# A helical minibinder against the loops of a cobalamin-binding domain

The chemical problem at this site is how to grip a surface made largely of loops, where glycines and exposed backbone lie among a few hydrophobic, polar and charged side chains. A binder has to cover the nonpolar patches while compensating the polar groups for the water they lose. The target was a cobalamin B12-binding domain-containing protein, and the binder an 89-residue helical miniprotein.

Target sequence: MVLNRNKIKVLVAKPGLDGHDRGARVLCRFLRDSGYEVIYTGLHKTAEEVANAALQEDVDVLGMSFLSGAHESYVPRILDILKKNGVDLNDMVILVGGTIPEEQFKKMIDLGVDGVFIPGAPMDEISDFIDLKIKEKRDKSSDQHYFVGTKLIKAEDLV

Starting binder sequence: SRRFRNAEEFIEWALEAARRAGASPERKMEFYYELHSALMGFLGVHPPSSPDGKEVFRVVRRVLKDLARDPPEVLEEIEGLVRYKASLE

In silico complex, binder last:
Amino acid sequence: MVLNRNKIKVLVAKPGLDGHDRGARVLCRFLRDSGYEVIYTGLHKTAEEVANAALQEDVDVLGMSFLSGAHESYVPRILDILKKNGVDLNDMVILVGGTIPEEQFKKMIDLGVDGVFIPGAPMDEISDFIDLKIKEKRDKSSDQHYFVGTKLIKAEDLV
Amino acid sequence: SRRFRNAEEFIEWALEAARRAGASPERKMEFYYELHSALMGFLGVHPPSSPDGKEVFRVVRRVLKDLARDPPEVLEEIEGLVRYKASLE
């Protein structure tokens, strides 16, 4: 089976007040070099601006980068805006990165996040997960995976 | 980035910066960016459990609630920052 990365559009977003985007910019470079079509929102985007960019670009993947705490308000709001505008989250891969407390991983998955990546995650683990998850969603596989922290986990093992 | 010796210096700056932002949405957003950056640095030296950390957070919450058009994400993000810094203690 062949997955064509140049037909996969990835939005990388840095919502909120944090002015540090070096990691997001490095990830964007890596994903572009890996063959994806990558759009970077830039710093200090509102939830509405992020959701609107994902809608306007019709992205396959939405990656959101946060300091700890900002994901608590931004992730639910962004996903709600997408759903209210007709996005079926089963047709989009949702990634959250940053200093996310481990006790919140399940909450993120329950909201519709497919992968939670903590600082220091190897970038090839992110790209491998994108490919896996795009294929799973497009094939409507009964076997679904989530990435949580440092582990790839089957949906049945989340309980 | 701004450096403050104690809560009093931080608060004096924050109150004046909030006043200068006034009702302008653009100036308010610039204030929020600066406040986040300043609070990140301050709580690295004066943790949230310290007297100065507690006083600064109390006043910052008041300032953000008093700005009539604050989006809820700003206050929630600042509260999350404080929780993050507390977790490092």

Nothing was assayed, and all structures and effects on binding are a model's predictions.

Initially, the binder's helix 2 set Tyr32, Tyr33 and His36 against target Leu17, and Met40 against target Leu67. Helix 4 met the same Leu17 loop and the region around target Ser68. Each step was applied to, and compared with, the best design so far, called the reference.

## Helix 4 and the residues around Leu17

The first step changed binder glutamate 76 to glutamine and arginine 83 to glutamate, and predicted affinity fell. Glu76 had only grazed target Ser73, whereas Arg83 had formed a salt bridge with target Glu72. The variant could not be placed reliably on the target. Turning an ion pair into two neighbouring acids is a plausible cause, although the two changes were not separated.

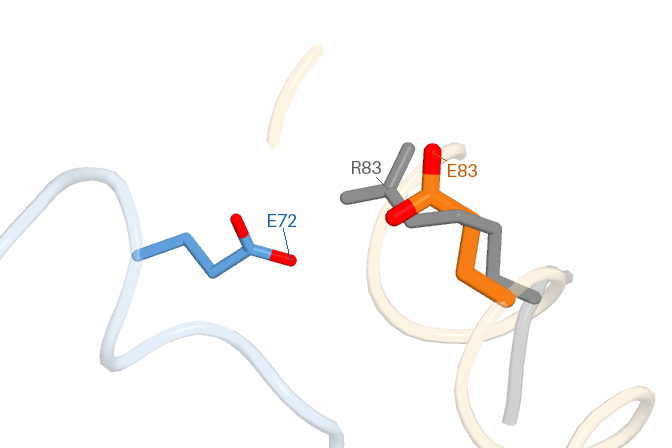
Binder arginine 83 to glutamate near target Glu72, with the old side chain in gray, the new one in orange and target residues in blue. Dashes in these pictures mark polar contacts in a single prediction; the text counts only contacts that most of the models share.

With binder isoleucine 78 changed to tyrosine, the design was predicted to bind worse. The isoleucine had lightly touched target Leu17, and the variant had no dependable binding mode. A long aromatic side chain may not fit where the compact aliphatic one did.

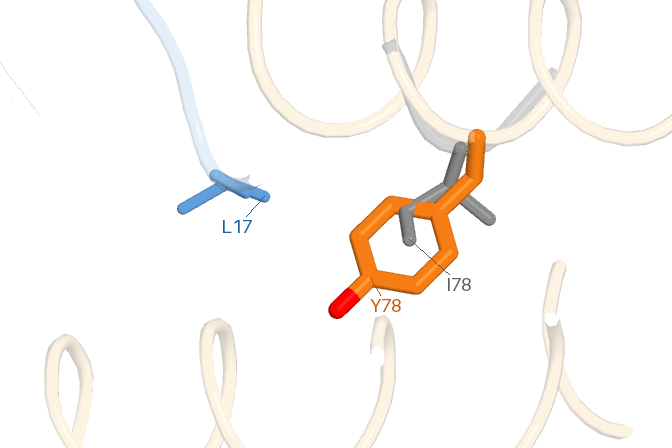
Isoleucine 78 to tyrosine, beside target Leu17.

On helix 2, tyrosine 33 to histidine decreased predicted affinity. Both rings lay against target Leu17 and His44, so the contacts alone do not explain the difference. The smaller, more polar imidazole may bury those residues less effectively.

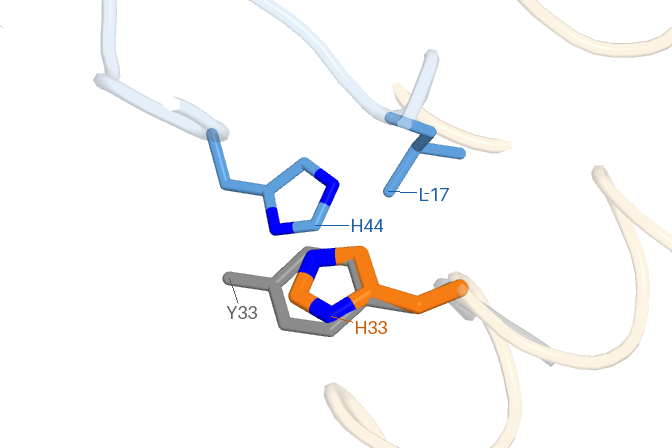
Tyrosine 33 to histidine, with target Leu17 and His44.

Binder glutamate 77 to methionine had a strongly negative predicted effect. The glutamate had rested against target Gly16, Leu17 and Ala70, hydrogen bonding to the Leu17 backbone and to Tyr74. Methionine has similar reach but is a poor hydrogen-bond acceptor, which may be why the model found no convincing complex.

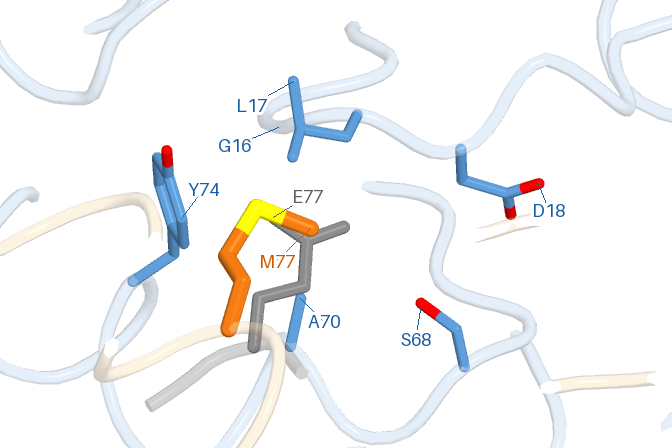
Glutamate 77 to methionine, among target Gly16, Leu17, Ala70 and Tyr74.

Changing binder leucine 81 to aspartate made predicted affinity fall sharply, and the binding mode became uncertain. The leucine had only brushed target Ser68, too small a contact to explain the loss. Aspartate may be costly to shield from water here, and it favors helices less than leucine does.

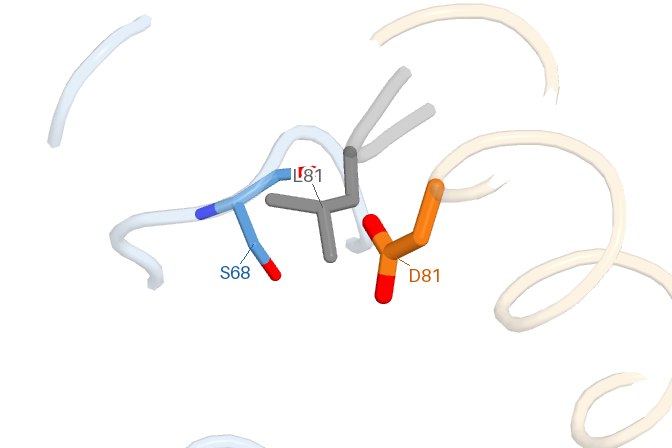
Leucine 81 to aspartate, next to target Ser68.

For binder glutamate 77 to isoleucine, the design was predicted to bind much worse. No reliable complex emerged. Like methionine, isoleucine offers nonpolar surface but cannot replace the hydrogen bonds to the target's Leu17 backbone and Tyr74.

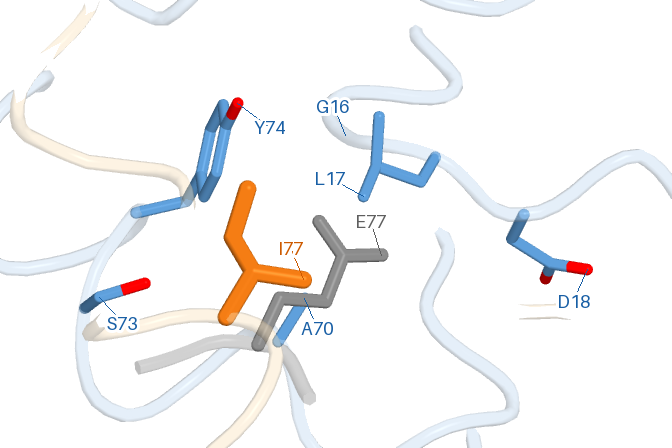
Glutamate 77 to isoleucine, with target Gly16, Leu17, Ala70 and Tyr74.

## The flanks of the site and the Ser68 loop

Binder tyrosine 32 to isoleucine, together with glutamate 73 to glutamine, left predicted affinity about the same. Ile32 preserved the contact with target Leu17. Glu73 had formed a salt bridge with target Arg77 while lying near the like-charged Glu48; Gln73 instead hydrogen bonded to that arginine and leaned on target Tyr74. Losing an attraction and a repulsion together may have evened out. The starting design remained the reference.

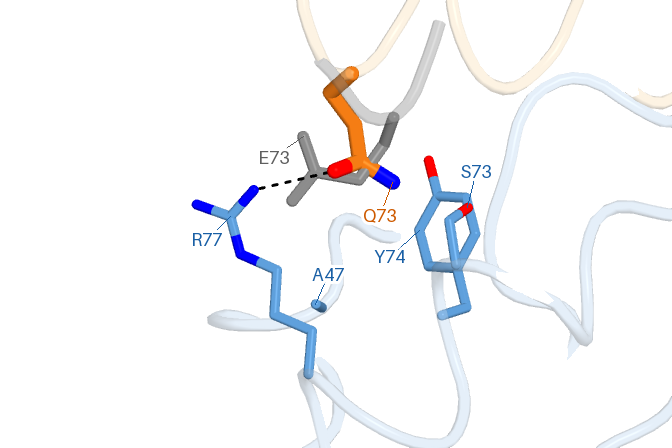
Glutamate 73 to glutamine, near target Tyr74 and Arg77.

When binder glutamate 77 to arginine was paired with tyrosine 84 to isoleucine, predicted affinity decreased greatly. The pair removed both the hydrogen-bonding carboxylate and a ring that had covered target Ser68 and Thr99. The variant lacked a trustworthy placement, and this step could not divide the loss between the changes.

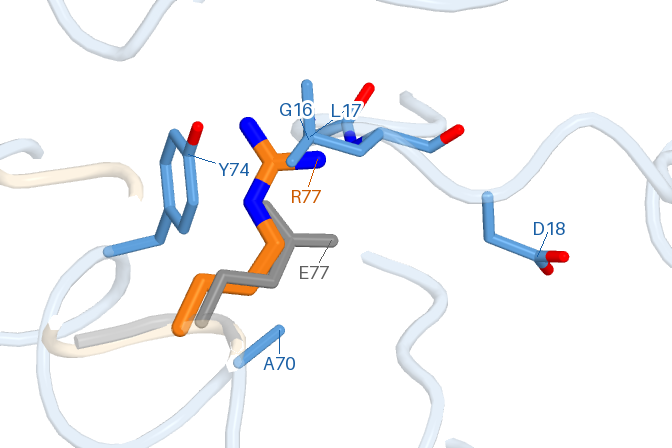
Glutamate 77 to arginine, overlaid on the earlier design's pose near target Gly16, Leu17 and Tyr74.

The predicted effect of binder lysine 28 to arginine with glycine 80 to asparagine was strongly negative. Lys28 had made no lasting target contact, while Gly80 had just reached target Ser68 and Gly69. The model could not settle on a complex. A side chain at position 80 may crowd that loop, but this change was not tried alone.

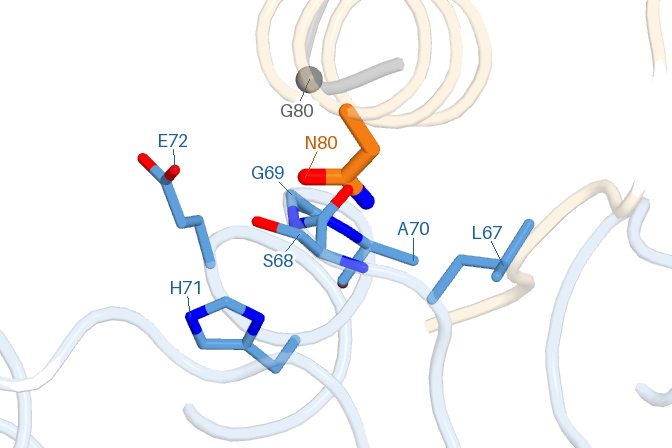
Glycine 80 to asparagine, overlaid on the earlier design's pose beside target Ser68, Gly69 and Ala70.

## His20 and the neighbouring Leu17 contacts

Binder serine 37 to aspartate raised predicted affinity. The serine had no persistent partner, whereas the aspartate came just within reach of target His20. A carboxylate can interact favorably with an imidazole, though so light a contact makes this explanation tentative. Asp37 was carried into the new reference.

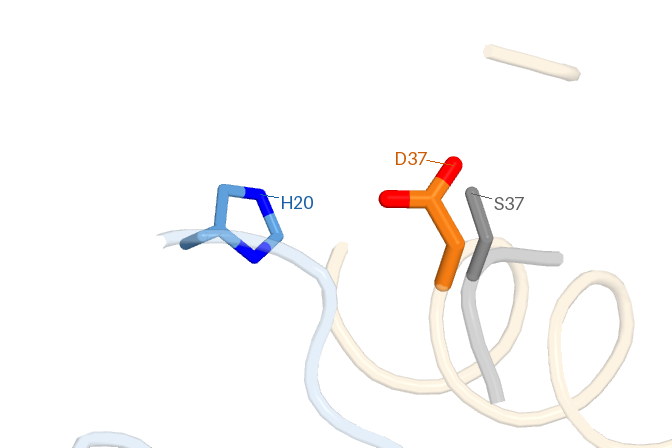
Serine 37 to aspartate, beside target His20.

Predicted affinity fell steeply with binder glutamate 77 to tryptophan. The indole could not accept the hydrogen bonds from the target's Leu17 backbone and Tyr74, and its bulk may have added crowding. No credible binding mode was found.

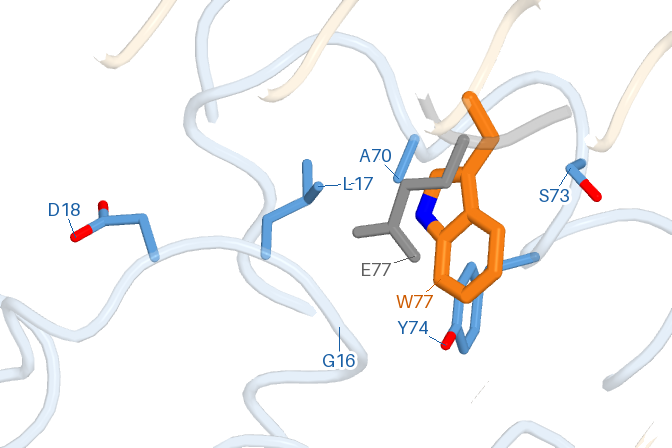
Glutamate 77 to tryptophan, among target Gly16, Leu17, Ala70 and Tyr74.

Binder tyrosine 33 to glutamate gave a design predicted to bind worse. Glu33 still met target His44 but lost Leu17. Together with the histidine variant, this suggested that the position benefits from a broad, mostly nonpolar ring.

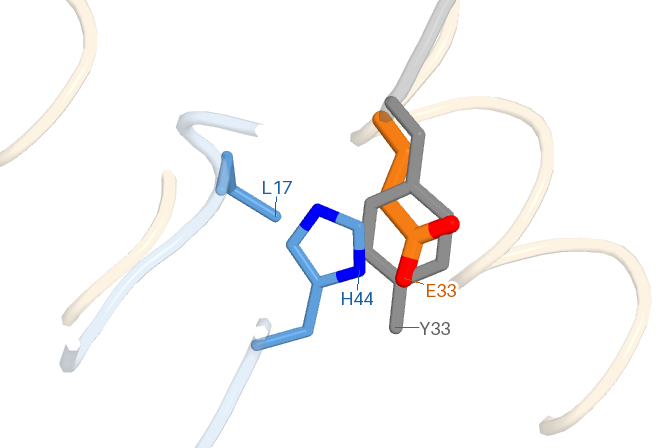
Tyrosine 33 to glutamate, with target Leu17 and His44.

## Along helix 4

The predicted effect of binder serine 87 to arginine was positive. Serine had made no stable target contact, but arginine formed a salt bridge with target Glu72 and lay against Pro101. Its length and charge presumably suited this acidic edge, even though binder Leu81 lost its contact with target Ser68. Arg87 joined Asp37 in the reference.

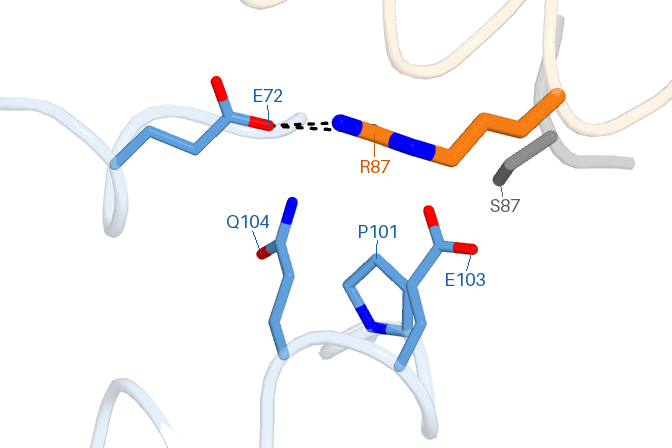
Serine 87 to arginine, near target Glu72, Pro101 and Glu103.

Binder glutamate 77 to arginine, now made alone, greatly decreased predicted affinity. The complex was again poorly defined, so this change could do large damage with Tyr84 intact. Arginine donates hydrogen bonds, whereas the target's Leu17 backbone and Tyr74 appeared to need an acceptor, which would fit all four replacements tried here.

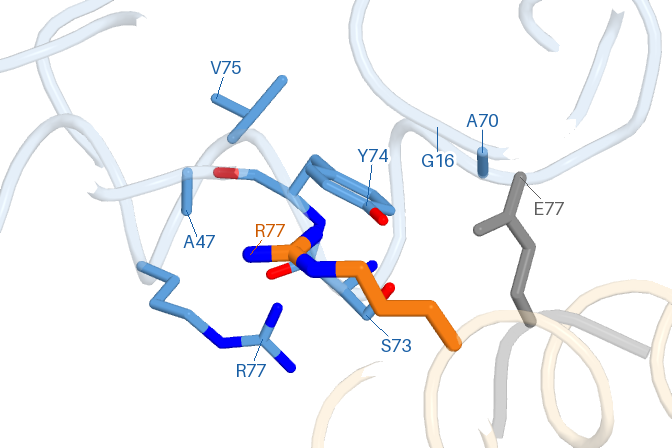
Glutamate 77 to arginine, overlaid on the earlier design's pose near target Gly16, Ala70 and Tyr74.

After binder glutamate 73 to tryptophan, predicted affinity was essentially unchanged. The indole kept the contact with target Arg77 and also reached Leu17, but the added coverage brought no evident benefit. The reference kept Glu73.

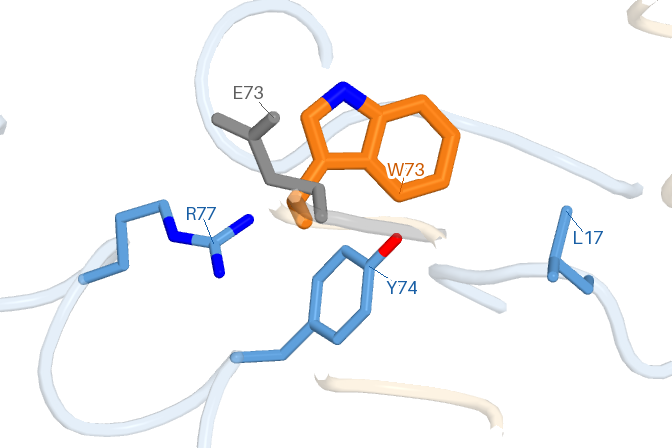
Glutamate 73 to tryptophan, with target Leu17, Tyr74 and Arg77.

## Helix 2 beside His20

Binder glycine 41 to aspartate, combined with proline 71 to lysine, made predicted affinity rise sharply. Neither original residue had held a target contact, nor did Lys71 in its loop, but Asp41 hydrogen bonded to target His20. Binder Asp37 now also rested against His20 and bonded to the target's Gly19 backbone, despite approaching the like-charged Asp18.

Meanwhile, binder Tyr32 left target Leu17, His36 lost a hydrogen bond to target Ser68, and Glu76 lost a salt bridge to target Arg77. The new polar network plausibly outweighed these losses, though a contribution from the loop change cannot be excluded. Both changes were kept.

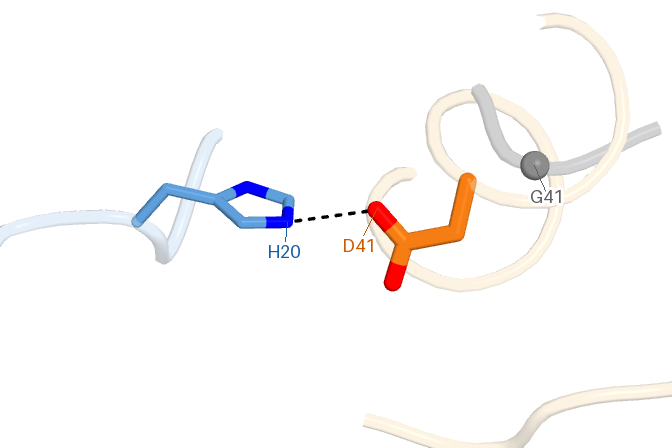
Glycine 41 to aspartate, beside target His20.

## The resulting interface

The best design carried Asp37, Asp41, Lys71 and Arg87, and was predicted to bind much better than the starting design. In its confidently modelled complex, Arg87 paired with target Glu103 rather than Glu72, and Leu81 lay against target Ser68.

Final binder sequence: SRRFRNAEEFIEWALEAARRAGASPERKMEFYYELHDALMDFLGVHPPSSPDGKEVFRVVRRVLKDLARDKPEVLEEIEGLVRYKARLE

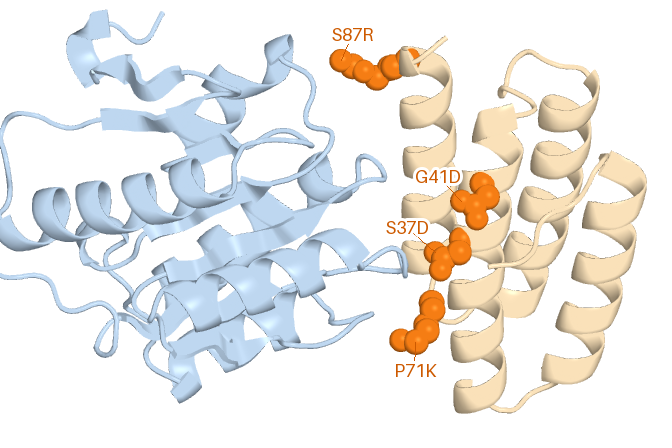
The whole final complex, with the target in pale blue, the binder in pale orange and side chains that differ from the start as orange spheres.

The predictions favor a glutamate at binder position 77, hydrogen bonded to the target's Leu17 backbone and Tyr74, with tyrosine at 33 and a compact isoleucine at 78 covering Leu17. They also favor aspartates at 37 and, less certainly, 41 facing target His20, leucine at 81, and a long basic side chain at 87 near the target's glutamates. Binder His36, Met40 and Tyr84 completed the interface, the last hydrogen bonding to target Thr99, but none was varied alone. Position 73 appeared tolerant, as did 32 within its paired change.

The predictions disfavor hydrophobic or basic replacements at binder position 77, smaller polar residues at 33, aromatic bulk at 78 and an acid at 81. On the weaker evidence of paired changes, they also argue against an acid at 83 and a side chain at 80.